# Nanobody variants against a gammaproteobacterial exported protein

The target was a periplasmic or exported protein from Gammaproteobacteria, or possibly one domain of it.

Target sequence: MKRVYWVLAFLFFSFQGIAASIQTVSKLQFGKQWAFNREEVMLDCRSDGALFVINPSTLMQYPLNDRATQLMVSNKVIATSLNKILLDDPEHSNQKMSIEPFQKAALALCDNTRDKK

Starting nanobody, numbered sequentially along the chain: EVQLVESGGGLVQPGRSLTLSCAASGFTISNARMTWYRQAPGKQRELVAFIGRGTIAYADSVKGRFTISRDNAKNSIYLQMNSLRPEDTALYYCAAFIIPGGNDAVAYDYWGQGTQVTVSS

Predicted complex (target, then binder):
Amino acid sequence: MKRVYWVLAFLFFSFQGIAASIQTVSKLQFGKQWAFNREEVMLDCRSDGALFVINPSTLMQYPLNDRATQLMVSNKVIATSLNKILLDDPEHSNQKMSIEPFQKAALALCDNTRDKK
Amino acid sequence: EVQLVESGGGLVQPGRSLTLSCAASGFTISNARMTWYRQAPGKQRELVAFIGRGTIAYADSVKGRFTISRDNAKNSIYLQMNSLRPEDTALYYCAAFIIPGGNDAVAYDYWGQGTQVTVSS
């Protein structure tokens, strides 16, 4: 008598249109810019703008920006100093490798997330 | 009021299993980043596992033995701990990353009081 059918709902766009706030990156991806004493790290952008590097083996966090550093020093998060995992810059005596490429990559994770307001 | 209450700890023999629970109140856990930490006597607190939006991760020391899970209906997360070893002995804490309302709010992890796990013959 009466025909009723529903079009199947597509939920497939959830994984393409939404970037995760955490992304694994590797030395191979960054080449000479790689700054860490490990082959892989996770980059993390929290929605309050705090940026972290995470050791994927121990899950320890290391602050990548002033916001995250403030949280660490005020004991609001469990983290430790980024200097413990930073390599020395072979081209600049007494300096650590630049973290700017990783701050930029981590911020991009939040920009994609915040677009979903 | 945000509250996290851990339970399920105890004394067990090596090779046995335990399930820890963390019941949350004052917020909905469905999309929150939830984390298990542990702290052994005289050591710094370390991350064990976390579950977030589309991501689950484990420390290498527990990978393959521990499983984190979320039950939205009970507003709880769990840590299934199999093949327990003496080095797993610690106080286990649940933490949640919660974003308070308002433009000037500060987001940070909230903590439970912990549940003791002791693995000993």

All structures and outcomes described here were computed predictions about the binding interface, not measurements.

## 1. F50R and A57V

Both mutations lay in the binder's CDR2, where Phe50 rested against target Ile22, Met42 and Leu59, and Ala57 grazed Leu59. The variant was predicted to bind worse and was dropped. It gave no reliable pose. A charged arginine probably suited this hydrophobic patch poorly, although Val57 may have contributed.

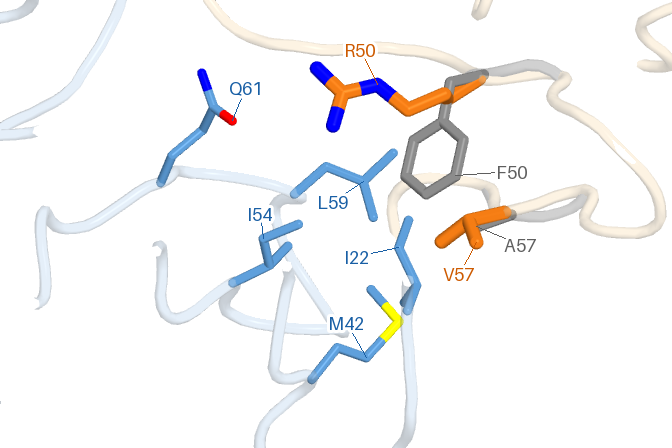
F50R and A57V laid onto the parent's pose, with old side chains gray, new ones orange, and target Ile22, Met42, Ile54, Leu59 and Gln61 blue. Throughout, dashed lines are the polar contacts of just the one model drawn; a bond that most other predictions lack is treated as absent in the text.

## 2. F50W

This mutation enlarged the binder ring that lay on target Ile22, Met42 and Leu59. There was reason to expect weaker binding, so the parent stayed. The variant could not be placed with confidence. Tryptophan is also aromatic and largely hydrophobic, which suggested that size and shape mattered here too.

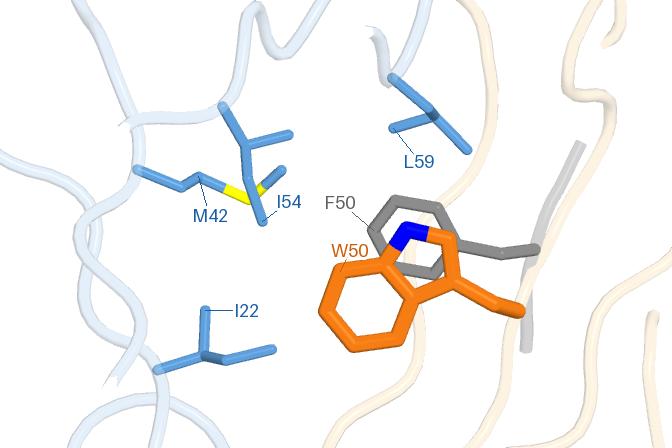
F50W beside target Ile22, Met42, Ile54 and Leu59.

## 3. A59S and V106Y

Binder Ala59 in CDR2 had brushed target Ser57, Thr58 and Leu59, while Val106 in CDR3 just reached target Arg67. The predicted effect of replacing both was a looser hold, and neither mutation was kept. No dependable pose emerged, and such light original contacts did not explain the loss.

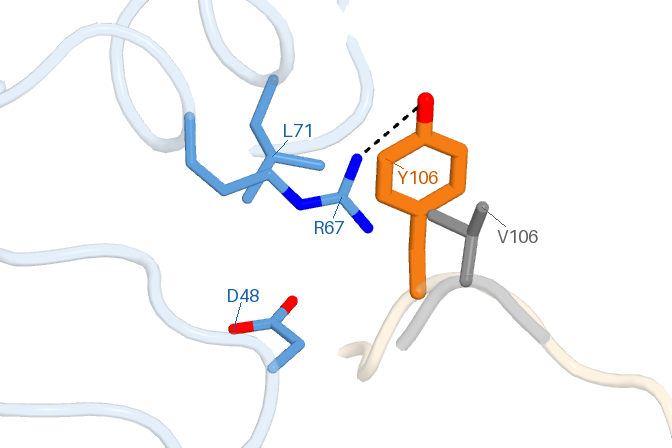
V106Y near target Asp48, Arg67 and Leu71.

## 4. R33V and F97D

Arg33 in CDR1 had formed a salt bridge with target Asp44, and Phe97 in CDR3 had leaned on target Arg46. The double variant was dropped as a worse predicted binder. Its pose was uncertain. Valine could not preserve the salt bridge, and aspartate lacked the ring's broad packing surface, so either mutation might have been responsible.

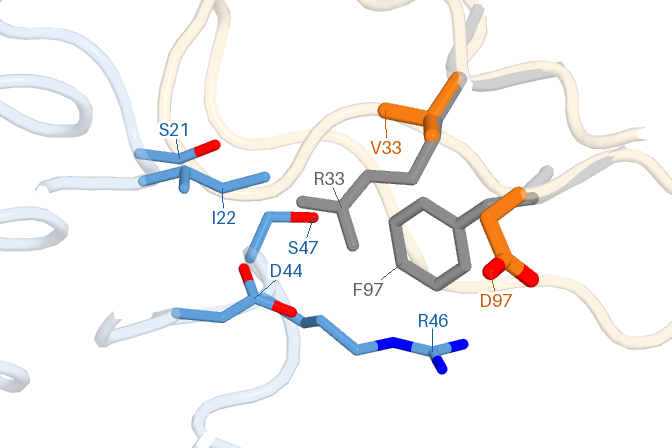
R33V and F97D laid onto the parent's pose, near target Ile22, Asp44, Arg46 and Ser47.

## 5. Y58N

Tyr58 in CDR2 had made only glancing contact with target Pro56, Ser57 and Leu59. Binding with Y58N was expected to be neither stronger nor weaker, and the parent was retained. The pose shifted, but Asn58 skimmed the same residues. The tyrosine ring apparently contributed little.

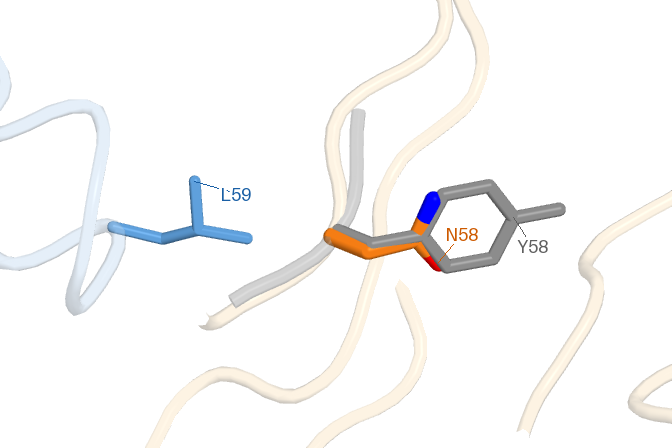
Y58N beside target Leu59.

## 6. D109W

The mutation replaced Asp109 in CDR3, a salt-bridge partner of target Arg46. The modelled hold became looser, so aspartate stayed. No trustworthy pose was available to inspect. Losing the charge pair was one possible cause, and forcing a bulky indole into the space of a small side chain was another.

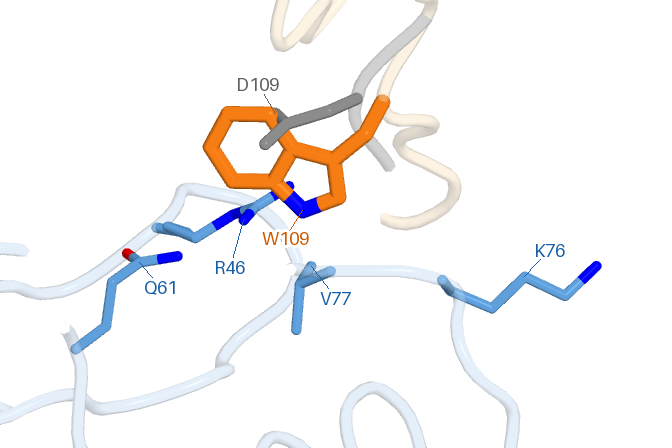
D109W laid onto the parent's pose, with target Arg46, Gln61, Lys76 and Val77.

## 7. F50Y

F50Y added a hydroxyl to the binder ring seated on target Ile22, Met42 and Leu59. This variant was computed to bind worse and was set aside. It had no well-defined position on the target. Burying a hydroxyl without a hydrogen-bond partner is costly, which may explain why even so conservative a mutation fared poorly.

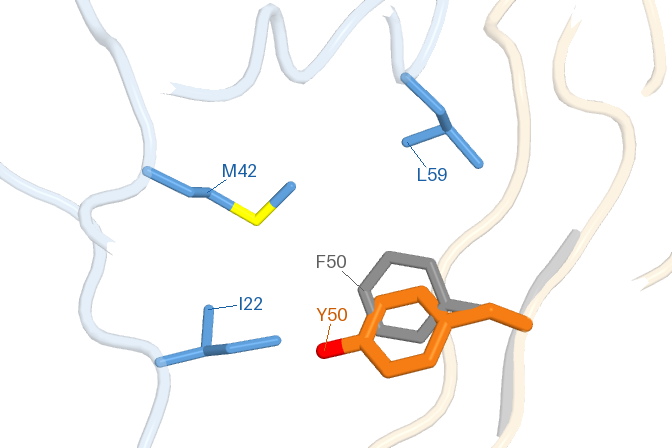
F50Y laid onto the parent's pose, against target Ile22, Met42 and Leu59.

## 8. G52V

Gly52 in CDR2 had no consistent contact with the target. There was reason to expect that G52V made binding stronger, and the variant became the parent. The pose shifted, and Val52 lightly touched target Ile22. Valine may have extended the hydrophobic surface near binder Phe50, though with so faint a contact the repositioning could have mattered as much.

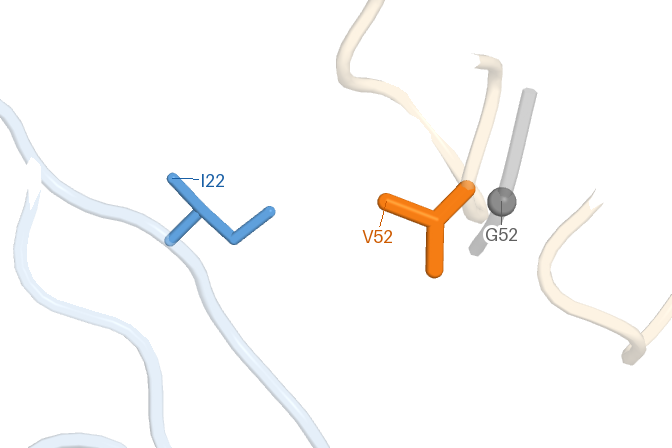
G52V next to target Ile22.

## 9. Y58H

In the new parent, binder Tyr58 grazed target Pro56 and Leu59. With histidine there, the predicted hold was neither tighter nor looser, and the mutation was not carried forward. His58 kept both light contacts. Elsewhere, binder Thr55 settled against target Ile22, and binder Asp109 lost its salt bridge to target Arg46. Those changes may have offset each other, or the bridge may have been dispensable.

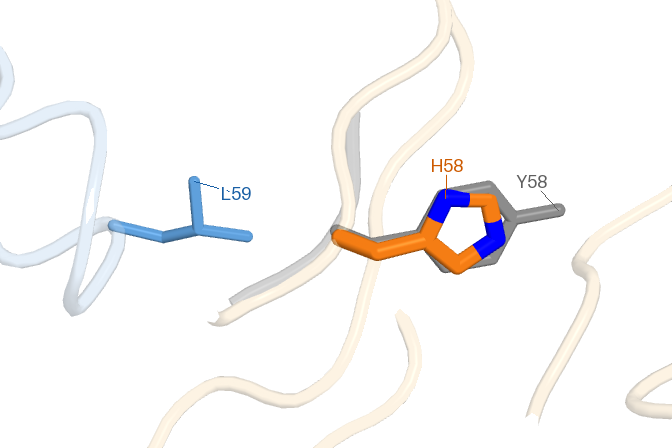
Y58H beside target Leu59.

## 10. R33V and F50I

Binder Arg33 had paired with target Asp44, while binder Phe50 covered target Ile22 and Leu59. The variant was predicted to bind far worse and was discarded. It yielded no convincing pose. Removing a salt bridge and exchanging a flat ring for a branched side chain plausibly weakened two anchors at once, but their separate costs were unknown.

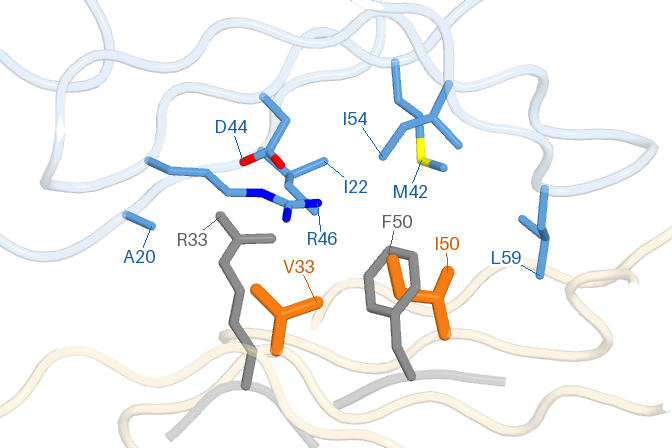
F50I and R33V among target Ile22, Met42, Asp44, Arg46, Ile54 and Leu59.

## 11. G101N and D104P

Neither Gly101 nor Asp104, both in CDR3, had touched the target consistently. Binding was expected to be much stronger with the two mutations, and both joined Val52 in the parent.

Pro104 packed against target Asp48 and made a backbone hydrogen bond to target Arg67, whereas Asn101 found no lasting partner. Binder Arg33 also gained packing on target Arg46, as did binder Thr55 on target Ile22. Proline may have stiffened the loop while removing a negative charge near Asp48. The mutations were not tested separately, however, so Asn101 could have helped through loop shape.

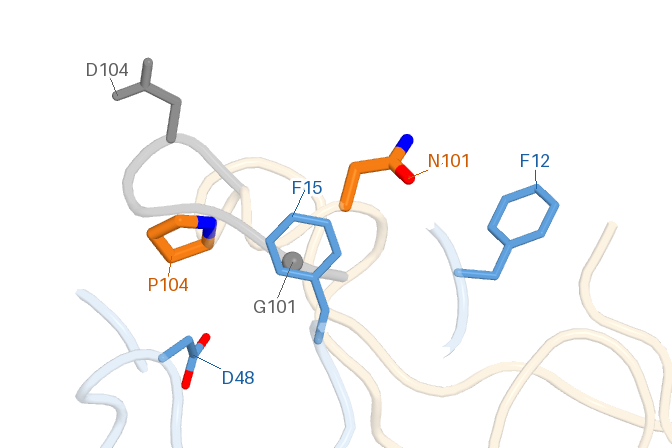
D104P and G101N, with the old binder laid onto the new pose and target Phe12, Phe15 and Asp48 drawn.

## 12. G102D

Gly102, in the same binder loop, had no regular contact with the target. The computed effect of G102D was a much looser hold, and glycine was retained. Asp102 made no steady contact either, but binder Pro104 lost its interactions with target Asp48 and Arg67, and binder Asp109 lost a backbone hydrogen bond to target Lys76. Glycine permits backbone angles that other residues disfavor, so it may have allowed the loop shape on which those contacts depended.

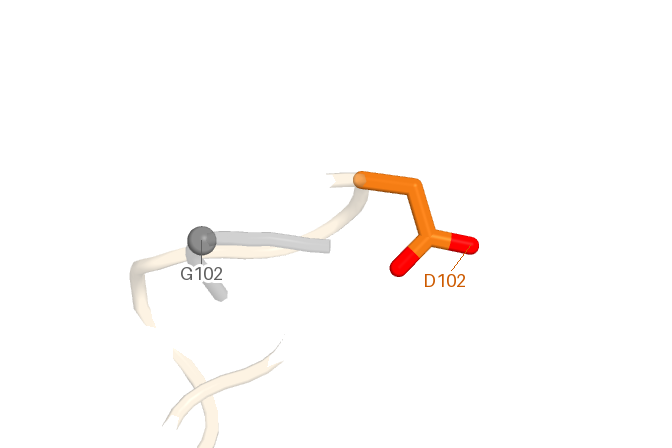
G102D with the old binder laid onto the new pose and no target residue near enough to draw.

## 13. N31D and R33Q

In CDR1, Asn31 had brushed target Ile18. Binder Arg33 had bridged to target Asp44 while lying against the like-charged target Arg46. The variant was dropped, with far worse predicted binding. Asp31 had no stable contact, and Gln33 packed against and hydrogen-bonded to Arg46 but lacked the salt bridge. Pairing with Asp44 seemed worth more than relief from repulsion, although Asp31 may have shared the blame.

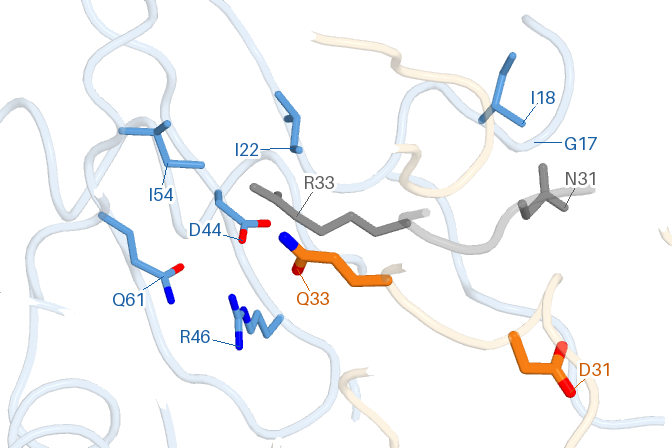
R33Q and N31D near target Ile18, Ile22, Asp44 and Arg46.

## 14. F50M and D109G

Binder Phe50 now sat on target Ile22, Ile54 and Leu59. Binder Asp109 touched target Val77 and shared a backbone-to-backbone hydrogen bond with target Lys76. There was reason to expect much weaker binding from this pair of mutations, and the parent stood. The pose could not be established. Flexible methionine may have filled the patch less well than a ring, and glycine may have loosened CDR3.

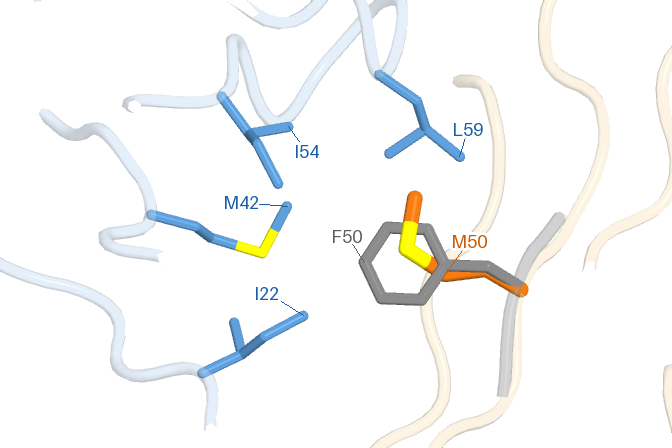
F50M laid onto the parent's pose, with target Ile22, Met42, Ile54 and Leu59.

## 15. F97V

This mutation shrank binder Phe97, which had spanned target Arg46, Asp48 and Leu71. The predicted hold was far looser, so phenylalanine stayed. Val97 reached only Arg46. Binder Asp109 lost its backbone bond to target Lys76, and the charges of binder Arg33 and target Arg46 were no longer close. The ring's reach probably both supplied packing and helped to seat CDR3.

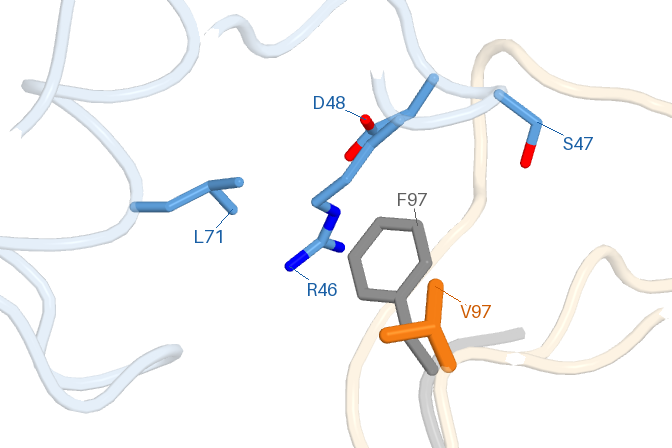
F97V beside target Arg46, Ser47, Asp48 and Leu71.

## 16. Y108R

Tyr108 in CDR3 had rested against target Lys76. The Y108R variant was predicted to bind far better and was kept as the parent. Arg108 also lay against Lys76, while binder Pro104 lost its packing on target Asp48. These contacts did not explain the gain. Arginine and lysine can meet through their aliphatic stems with their charges apart, which may at least have made the pairing tolerable.

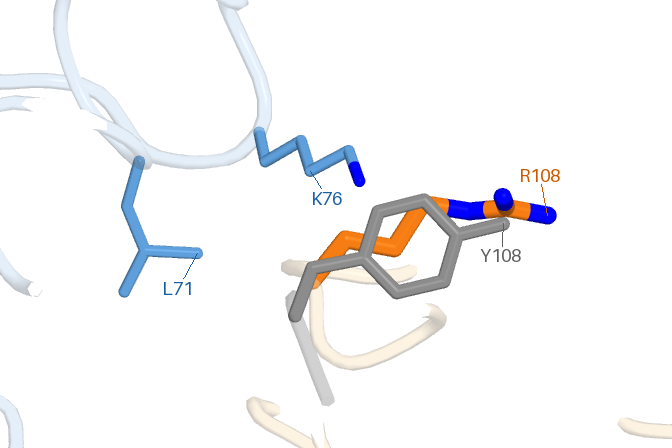
Y108R near target Leu71 and Lys76.

## 17. R108D

R108D reversed the charge of the binder residue lying against target Lys76. Binding was expected to be much weaker, and arginine was retained. Asp108 made no persistent contact. Binder Asp109 regained its salt bridge with target Arg46, but binder Leu47, Ala57 and Phe97 lost their packing on target Met60, Leu59 and Leu71, respectively. Aspartate may have been too short to pack as tyrosine and arginine had, despite a charge that looked complementary to lysine.

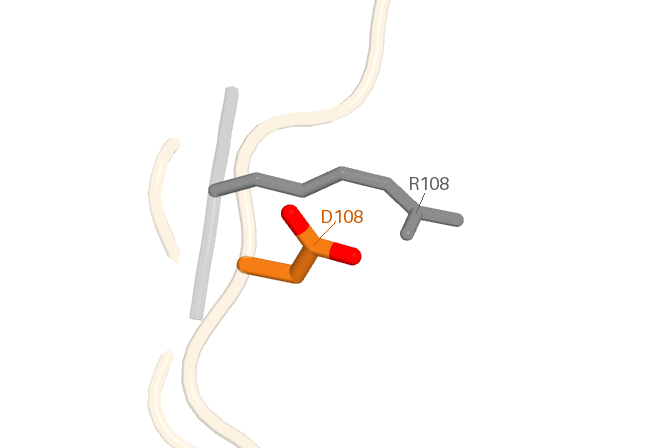
R108D with the old binder laid onto the new pose and no target residue within drawing range.

## The best design and what the target favored

The best design was variant 16, carrying G52V, G101N, D104P and Y108R. It was predicted to bind far better than the starting nanobody, and its interface was modelled with confidence.

Final sequence: EVQLVESGGGLVQPGRSLTLSCAASGFTISNARMTWYRQAPGKQRELVAFIVRGTIAYADSVKGRFTISRDNAKNSIYLQMNSLRPEDTALYYCAAFIIPNGNPAVARDYWGQGTQVTVSS

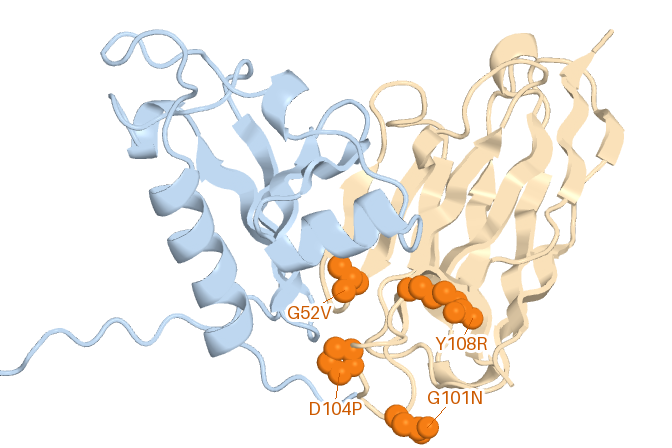
The whole final complex, with the target pale blue, the binder pale orange and side chains that differ from the start as orange spheres.

The predictions favored phenylalanine at binder position 50, on the hydrophobic patch of target Ile22, Ile54 and Leu59. Binder Leu47, Val52, Thr55 and Ala57 added packing around it, with valine preferred to glycine at 52. Binder Phe97 supplied a second large ring, across target Arg46, Asp48, Leu71 and Val77. A positive side chain at binder position 33 appeared useful for pairing with target Asp44, although Arg33 was never mutated alone.

In CDR3, the favored combination was Asn101 with Pro104, glycine at 102, arginine at 108 and aspartate at 109. The loop relied partly on backbone hydrogen bonds, linking Pro104 to target Arg67, and Ala105 and Asp109 to target Lys76. Other modelled contacts went untested, including binder Tyr37 and Trp111 on target Ile78, binder Asp60 with target Ser57, and binder Arg53 with target Thr113.

Binder position 58 accepted asparagine or histidine without benefit. The predictions argued against a larger or more polar ring at 50, a small side chain at 97, tryptophan at 109, and aspartate at 102 or 108. Overall, they favored close packing and a well-seated CDR3 over simply matching charges.